# Mutating a minibinder against a CoA-binding domain-containing protein

The target is a CoA-binding domain-containing protein from Actinomycetota.

Target sequence: MRERELADKAKVIAVVGASPDIYRPSNTVMRYLVAAGYDVRPVRPGGGTIYGRACVDSLSQIDVPIDIVDVFRNPGALVDVAKEAAQVGAKCLWLQEGLQSAEAARIAREAGLEYVENRCIKKVLNAAG

Starting binder sequence: MSLEMRRRLDRMARLTHAMIQEYNEANPGATMPDPVLQRLIKTFDIIMDILKKDQKEREAAAQ

Structure prediction before any mutation:
């Protein structure tokens, strides 16, 4: 499965829309990714740490190549996130469950990014092969 | 389930999450799979699933 291959090869995952709220899906997925050994970079305004990882305000503040931009933002933000992911040269734009955007997909693919939509990376990694 | 059982499960969930938080704060920047952390997270998720299912059943009964 292509999504599984992308997740298996990734080392650095930026979680856009990260949250310290344990009831938010981004928090659930992030704690799983941290435990699985990924270099997780939470992106959210307001600073602080989540599961021991320092938050940054934008993708451009991440000082290493980003393998996956894992997105938990509302639909109105998806195009802007796609533009940011393309601008920083991320390898993959990954929209979580319930999120899809034809324009974000177009932006990502034209910039050479792999594109995944409406898929939980945690569930992809937990799928029995 | 009873109110007392729900309260006990809630306390267990909160404690388990606090352990996950403390564990990660003590090991910042770790990039290796961590079976202890994975098992703590699984325990937390199981407790939360029990609580969420009970809440859904209670909401359905209140309608």
């Amino acid at each position: 499965m292509r999504e599984r291959e992308l997740a298996d090869k990734a080392k650095v995952i930026a979680v856009v829309g990260a949250s310290p709220d344990i009831y938010r899906p981004s928090n659930t997925v992030m704690r799983y990714l941290v435990a699985a050994g990924y270099d997780v970079r939470p992106v959210r305004p307001g600073g602080g740490t989540i599961y021991g990882r320092a938050c940054v305000d934008s993708l451009s503040q991440i000082d290493v190549p980003i393998d996956i931009v894992d997105v938990f933002r509302n639909p109105g933000a998806l195009v802007d996130v796609a533009k940011e992911a393309a601008q920083v040269g991320a390898k993959c734009l990954w929209l979580q469950e319930g999120l899809q955007s034809a324009e974000a997909a177009r932006i990502a693919r034209e910039a050479g990014l792999e594109y995944v939509e409406n898929r939980c990376i945690k569930k992809v990694l937990n799928a029995a092969g | 389930m009873s109110l007392e059982m729900r309260r006990r499960l809630d306390r267990m969930a909160r404690l388990t999450h606090a352990m996950i938080q403390e564990y990660n704060e003590a090991n910042p920047g770790a990039t290796m799979p961590d079976p202890v952390l994975q098992r703590l997270i699984k325990t937390f998720d199981i407790i939360m699933d029990i609580l969420k299912k009970d809440q859904k059943e209670r909401e359905a009964a209140a309608q």

All structures and binding outcomes here are computed, and none has been measured.

## Trial 1

Is mutating the binder's glycine 29 to phenylalanine predicted to weaken binding?

Prediction: Yes, greatly, so the starting design remains the parent sequence. Gly29 sits in the binder's loop and only grazes target Gly52 and Arg53. The mutant cannot be placed reliably on the target. The loop may need glycine's flexibility, or may lack room for a ring.

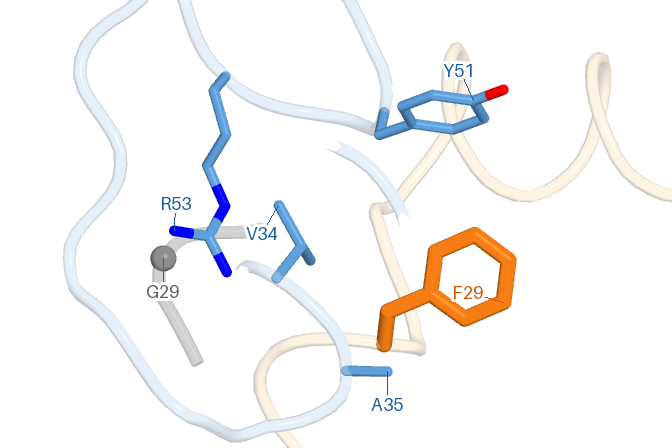
Glycine 29 to phenylalanine, overlaid on the parent's pose, with the old side chain gray, the new one orange, and target Val34, Ala35, Tyr51 and Arg53 blue. In every panel, a dashed line is a polar contact in that particular model; a bond that most other predictions lack is treated as absent in the text.

## Trial 2

Compared with the parent sequence, does changing histidine 17 to tryptophan and glutamate 25 to glutamine improve modelled binding?

Prediction: No, it declines sharply, and both mutations are dropped. In the binder's first helix, His17 rests against target Ile22 and Tyr51 and hydrogen-bonds to the latter, while Glu25 hydrogen-bonds to target Thr49. The mutant has no dependable bound structure. Tryptophan's bulk or the lost charge could be responsible.

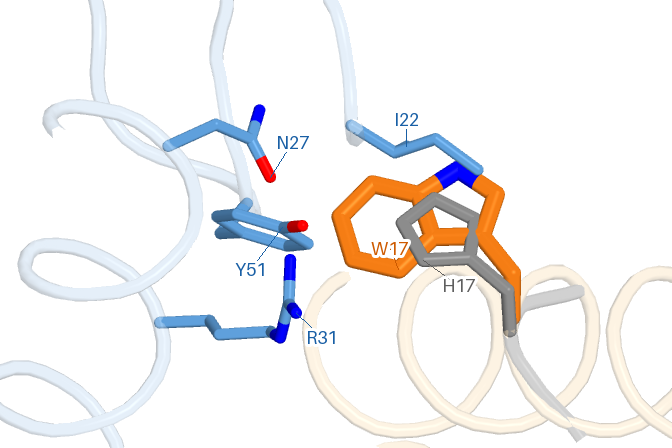
Histidine 17 to tryptophan, overlaid on the parent's pose, with target Ile22, Asn27, Arg31 and Tyr51.

## Trial 3

Weaker or stronger in the model: the binder with aspartate 49 to alanine?

Prediction: Weaker, so the parent sequence stays. Asp49, in the binder's second helix, makes no lasting contact with the target, yet the mutant's placement becomes uncertain. The contacts do not explain this.

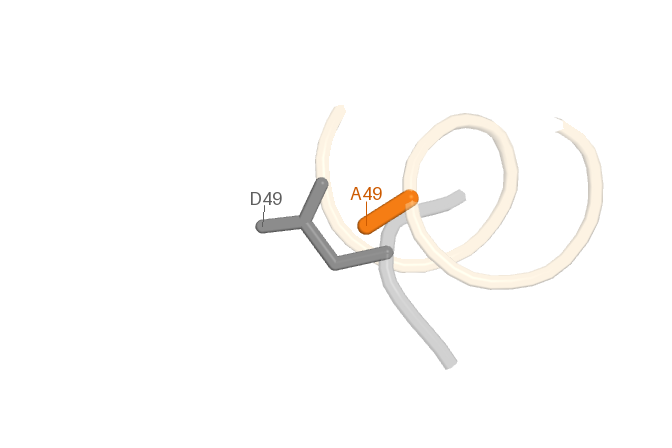
Aspartate 49 to alanine, with no target residue close enough to draw.

## Trial 4

Better, worse or tie: how does the model rate asparagine 24 to histidine, aspartate 34 to glutamate and phenylalanine 44 to tyrosine together?

Prediction: Much worse, and none is kept. Binder Asn24, in the first helix, lies against target Tyr51, and the loop's Asp34 shares a backbone hydrogen bond with target Ala35. Binder Phe44, in the second helix, covers target Ile22 and Arg31. Every replacement is larger, so crowding is plausible, but no convincing complex emerges and no single mutation can be blamed.

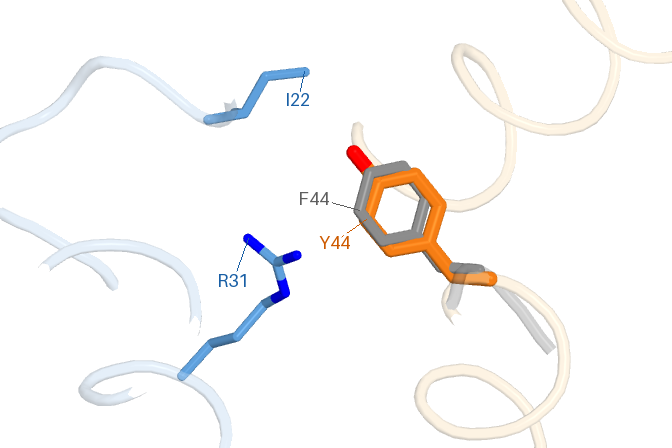
Phenylalanine 44 to tyrosine, overlaid on the parent's pose, with target Ile22 and Arg31.

## Trial 5

How do threonine 31 to leucine, aspartate 45 to glutamate and methionine 48 to phenylalanine together change predicted affinity?

Prediction: They probably lower it greatly, and are discarded. The binder's loop residue Thr31 touches target Asp39. On its second helix, Asp45 forms a salt bridge with target Arg31, and Met48 meets target Tyr23. The mutant finds no settled position. Glutamate keeps the charge but may overreach, while phenylalanine adapts less readily than methionine; neither effect is isolated.

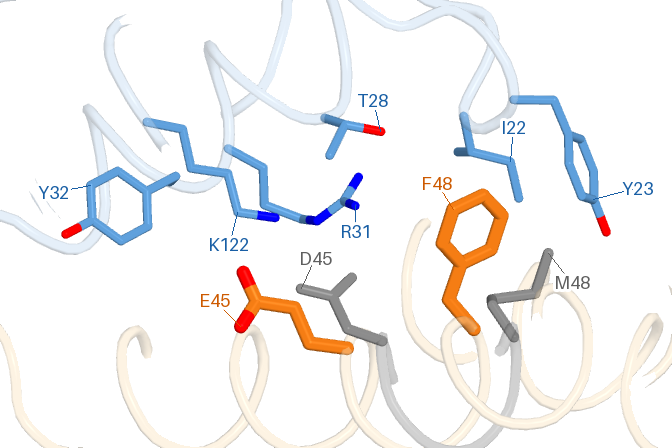
Aspartate 45 to glutamate and methionine 48 to phenylalanine, with target residues including Ile22, Tyr23 and Arg31.

## Trial 6

Is leucine 37 to methionine expected to make this a weaker binder?

Prediction: Yes, much weaker, so leucine stays. Leu37, early in the binder's second helix, presses on target Ala35. With methionine, the binding arrangement is unclear. Both are hydrophobic, which suggests that leucine's branched shape matters against alanine's small methyl group.

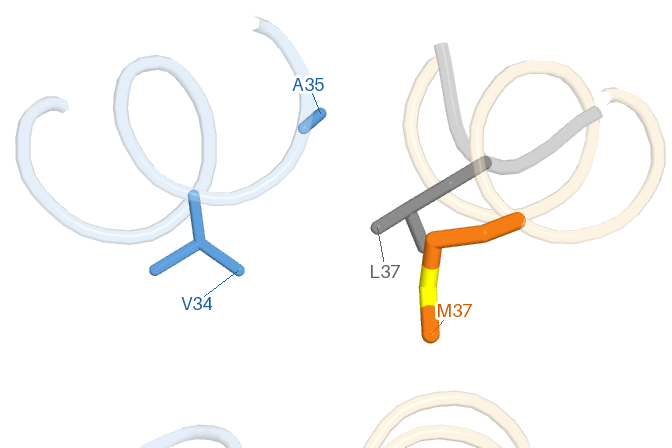
Leucine 37 to methionine, with target Val34 and Ala35.

## Trial 7

Does glutamine 38 to methionine improve predicted binding over the parent sequence?

Prediction: No, binding declines, and glutamine is retained. Gln38, in the binder's second helix, touches target Ala35 and hydrogen-bonds to its backbone. Methionine is similar in size but lacks the amide, which may be why the mutant does not dock convincingly.

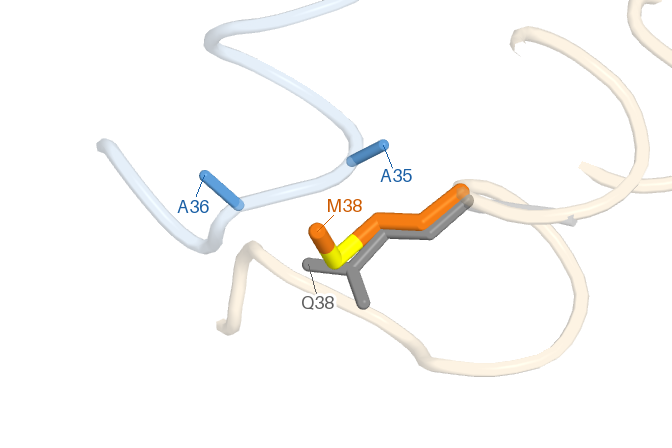
Glutamine 38 to methionine, overlaid on the parent's pose, with target Ala35 and Ala36.

## Trial 8

Weaker or stronger, as computed: the binder with histidine 17 to methionine and alanine 30 to aspartate?

Prediction: Far weaker, and neither is carried forward. Methionine cannot reproduce binder His17's hydrogen bond to target Tyr51. The loop's Ala30 bonds to target Arg53 through its backbone, which aspartate could do in principle. Without a trustworthy mutant complex, the cause remains open.

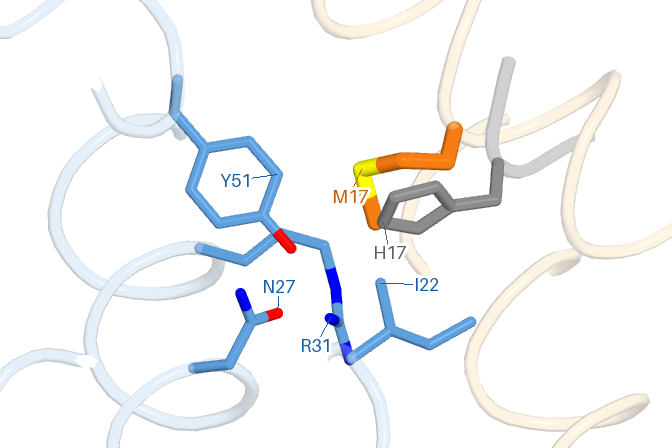
Histidine 17 to methionine, with target Ile22, Asn27, Arg31 and Tyr51.

## Trial 9

Better, worse or tie: which describes the modelled variant with alanine 30 to tyrosine, phenylalanine 44 to valine and methionine 48 to leucine?

Prediction: A tie, leaving the parent sequence unchanged. Binder Tyr30 preserves the backbone bond to target Arg53. The smaller Val44 loses target Ile22 and scarcely reaches Arg31, but binder Leu48 now contacts target Ile22 as well as Tyr23. Packing gained at one position may offset packing lost at the other.

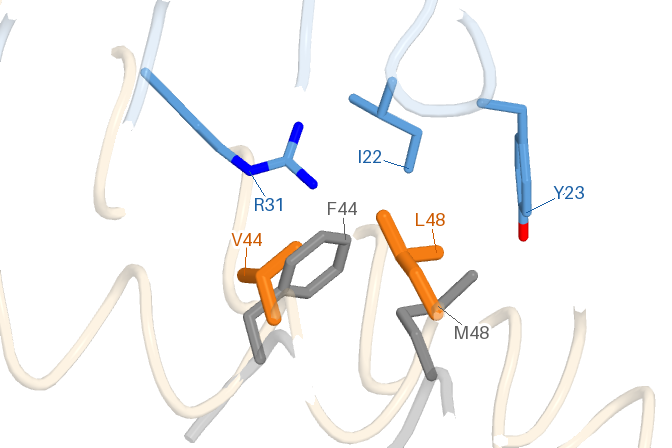
Methionine 48 to leucine and phenylalanine 44 to valine, with target Ile22, Tyr23 and Arg31.

## Trial 10

How do glutamate 25 to alanine and glutamine 38 to histidine change computed affinity?

Prediction: They probably reduce it substantially, and both are dropped. Alanine cannot make binder Glu25's hydrogen bond to target Thr49, and histidine may not reach target Ala35's backbone as Gln38 does. The mutant's position is unresolved, so either change could matter.

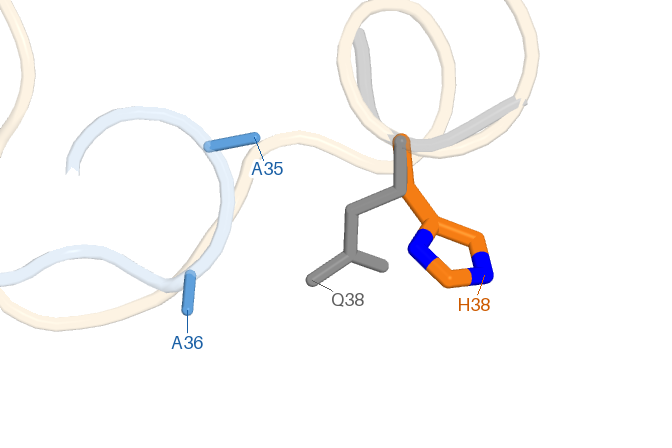
Glutamine 38 to histidine, overlaid on the parent's pose, with target Ala35 and Ala36.

## Trial 11

Do glutamine 21 to glutamate, asparagine 24 to leucine and phenylalanine 44 to leucine weaken predicted binding?

Prediction: No, they strengthen it greatly, and this variant becomes the parent sequence. On the binder's first helix, Glu21 keeps glutamine's packing against target Tyr51 and adds a hydrogen bond to that residue's backbone. Leu24 offers the same ring a nonpolar surface in place of an amide. Binder Leu44 stays against target Arg31 but gives up Ile22.

The binder's loop contacts also shift. Met32 packs against target Ala35 and takes over the backbone bond from Asp34, Thr31 meets target Gly37, and Pro33 leaves target Ala36. Binder His17 loses its hydrogen bond to target Tyr51. A better fit around that tyrosine may explain the gain, but the credit belongs to the combination.

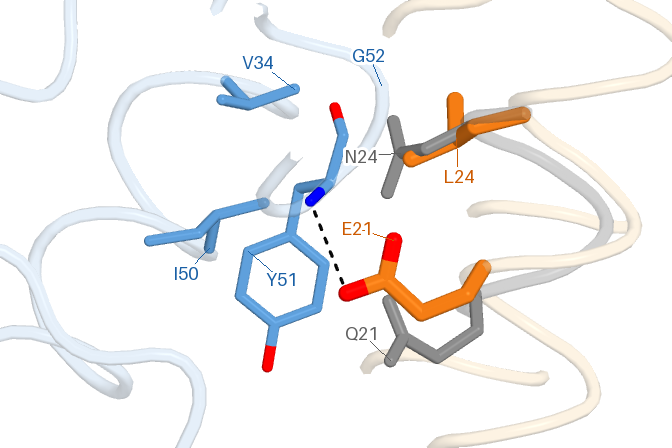
Glutamine 21 to glutamate and asparagine 24 to leucine, with target Val34, Ile50, Tyr51 and Gly52.

## Trial 12

Compared with the new parent sequence, does aspartate 45 to tyrosine improve modelled binding?

Prediction: No, it falls steeply, so aspartate stays. The salt bridge from binder Asp45 to target Arg31 disappears, and the uncharged tyrosine makes no stable contact in its place. That charge pair appears to anchor the second helix.

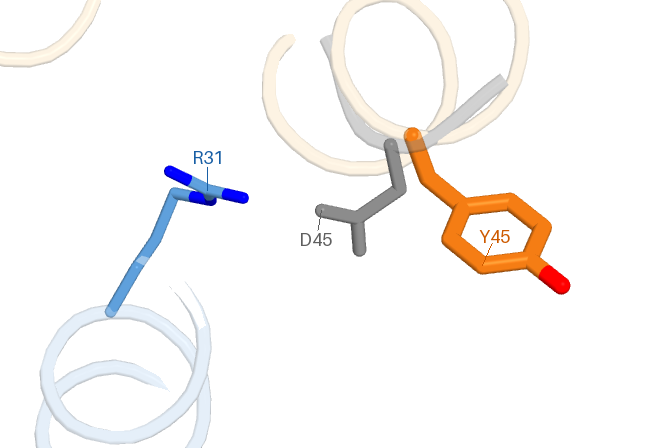
Aspartate 45 to tyrosine, with target Arg31.

## Trial 13

Weaker or stronger in the model: the binder with arginine 39 to isoleucine?

Prediction: Stronger, and the mutation joins the parent sequence. Neither side chain at this second-helix position holds a contact with the target, so the contacts offer no explanation. An indirect effect on the binder's fold or charge is possible.

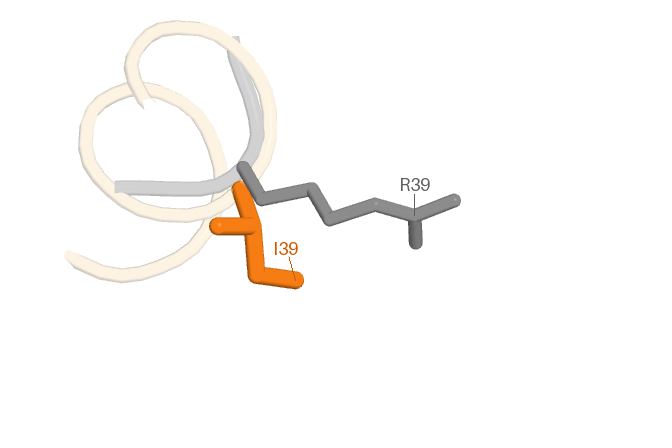
Arginine 39 to isoleucine, with no target residue near enough to show.

## Trial 14

Better, worse or tie: how does the model rate aspartate 49 to alanine in the current parent sequence?

Prediction: A tie, and aspartate is retained. Neither residue engages the target consistently. The same mutation lowers predicted binding in trial 3, so its effect depends on the surrounding sequence, perhaps because the revised interface is less easily disturbed.

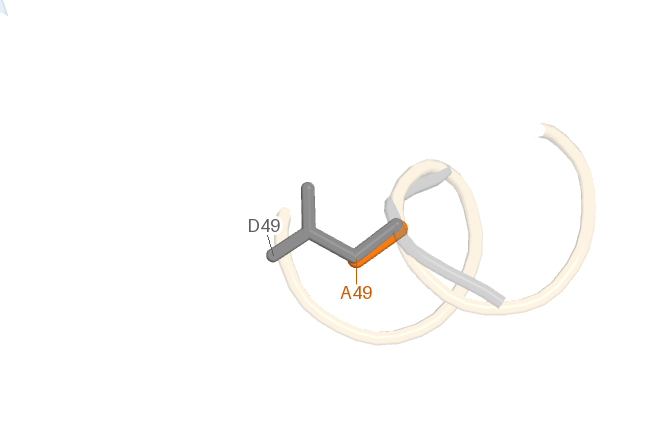
Aspartate 49 to alanine, with no target residue within drawing range.

## Trial 15

How does isoleucine 47 to leucine change predicted affinity?

Prediction: It probably leaves it unchanged, and is not adopted. This swap in the binder's second helix preserves size and hydrophobicity, and neither residue has a persistent target contact. Binder Lys52 comes to rest on target Tyr23 without evident benefit.

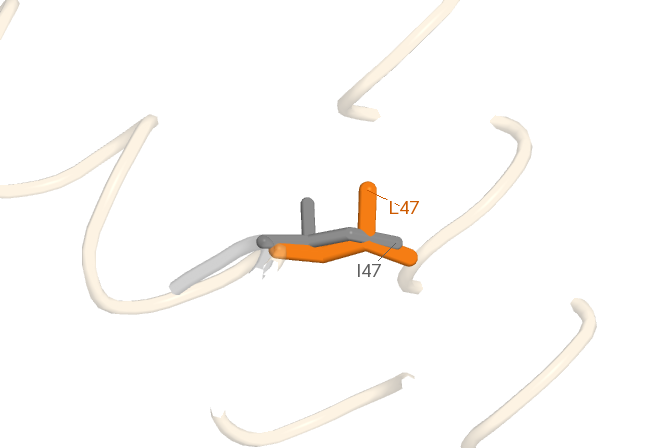
Isoleucine 47 to leucine, with no target residue close enough to appear.

## Trial 16

Are isoleucine 20 to leucine and proline 33 to serine expected to make this a weaker binder?

Prediction: No, a stronger one, and both enter the parent sequence. In the binder's first helix, Ile20 touches target Tyr51, whereas Leu20 spans Tyr51 and Arg31. Loop position 33 makes no regular target contact either way.

Elsewhere, binder Glu21 gains packing with target Ile50, Leu24 reaches target Val34, and Pro28's backbone bonds to target Arg53, while Thr31 loosens from target Gly37. Leucine's shape may seat the helix better, or serine may relax the loop; this trial cannot separate them.

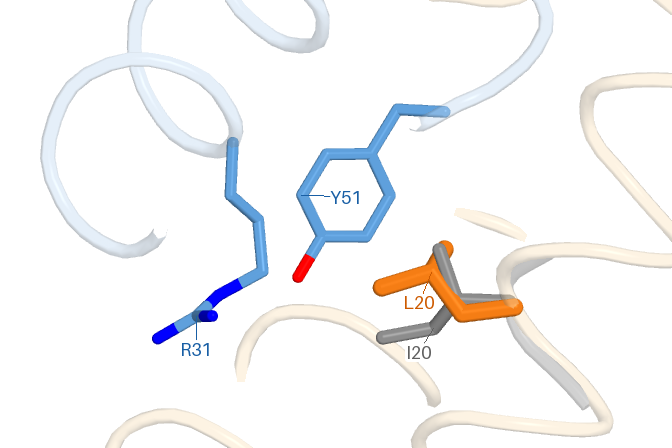
Isoleucine 20 to leucine, with target Arg31 and Tyr51.

## Trial 17

Does changing alanine 13 to leucine and leucine 24 to isoleucine improve computed binding over the parent sequence?

Prediction: No, it declines greatly, and both are discarded. In the binder's first helix, Ala13 only brushes target Ile22, while Leu13 lies against Ile22 and Tyr23. Binder Ile24 still touches target Val34 and Tyr51, and His17 regains its bond to that tyrosine.

However, binder Glu21 loses target Ile50, Pro28 loses its bond to target Arg53, and Ile41 leaves target Arg31. Extra bulk or altered branching may shift the binder, so that local gains cost contacts farther away.

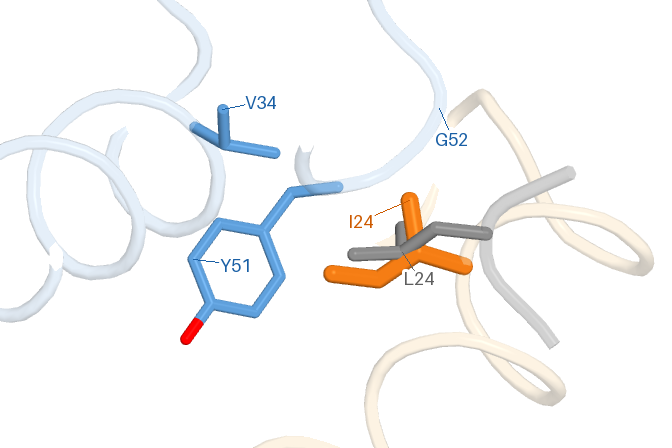
Leucine 24 to isoleucine, with target Val34, Tyr51 and Gly52.

## Trial 18

Weaker or stronger, as modelled: the binder with histidine 17 to phenylalanine?

Prediction: Neither, so histidine stays. Binder Phe17 keeps the contacts with target Ile22 and Tyr51 and adds Pro20. Meanwhile, packing is lost between binder Leu20 and target Arg31, Glu21 and target Tyr51, and Leu24 and target Val34. These changes may cancel. His17 has no hydrogen bond to the target in this parent, which may make a nonpolar ring acceptable.

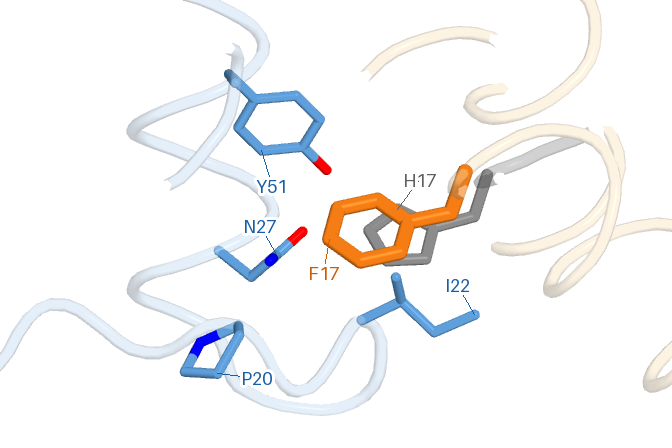
Histidine 17 to phenylalanine, with target Pro20, Ile22, Asn27 and Tyr51.

## Trial 19

Better, worse or tie: which describes the modelled variant with threonine 31 to methionine and leucine 44 to serine?

Prediction: Much worse, and neither is kept. Binder Thr31 skims target Ala35 and Gly37, while methionine skims only Gly37. Binder Ser44 still touches target Arg31 and adds a hydrogen bond to it, and His17 bonds to target Tyr51 again. Yet the binder's loop loses its backbone bonds from Pro28 to target Arg53 and from Met32 to target Ala35. A disturbed loop or reduced hydrophobic cover may outweigh the new bonds.

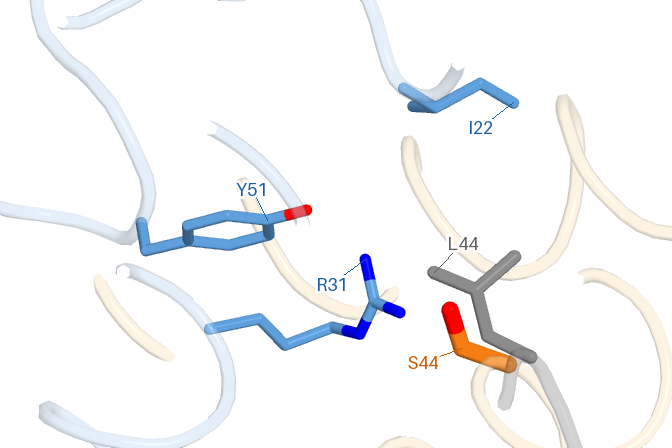
Leucine 44 to serine, with target Ile22, Arg31 and Tyr51.

## The final design and what the target wants

The best design comes from trial 16 and is predicted to bind far better than the start, with a confidently modelled interface. It carries isoleucine 20 to leucine, glutamine 21 to glutamate, asparagine 24 to leucine, proline 33 to serine, arginine 39 to isoleucine and phenylalanine 44 to leucine.

Final sequence: MSLEMRRRLDRMARLTHAMLEEYLEANPGATMSDPVLQILIKTLDIIMDILKKDQKEREAAAQ

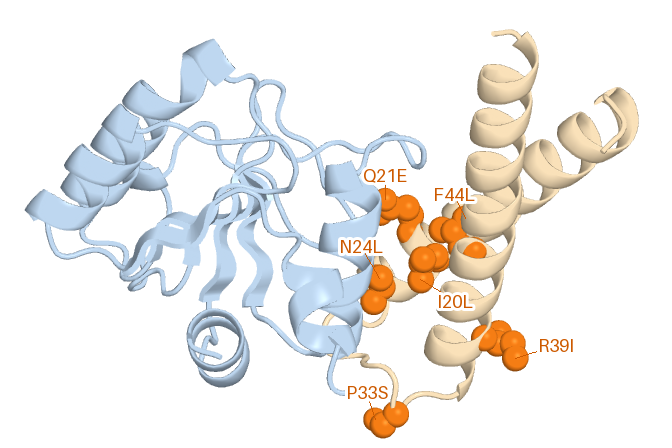
The final complex, with the target pale blue, the binder pale orange, and side chains that differ from the start as orange spheres.

The predictions favor a first helix that surrounds target Tyr51, using histidine or phenylalanine at binder position 17, leucines at 20 and 24, and glutamate at 21. The leucines and glutamate are supported only as parts of combinations. Binder Glu25 adds a hydrogen bond to target Thr49.

On the second helix, they favor Asp45 paired with target Arg31, with hydrophobic Ile41 and Leu44 packed against that arginine. Binder Leu37 suits target Ala35, and a nonpolar side chain at 48 covers target Ile22 and Tyr23. Isoleucine is preferred to arginine at 39 for reasons the contacts do not reveal. The binder's loop is best left with its backbone bonded to target Ala35 and Arg53. Binder Asp10 and Lys52 hydrogen-bond to target Tyr23 and Thr28 respectively, though their importance is untested.

The predictions argue against giving up the salt bridge and, at least in the starting binder, against phenylalanine at 29 or methionine at 37 or 38. They also disfavor added local contacts that come at the expense of the loop's backbone bonds.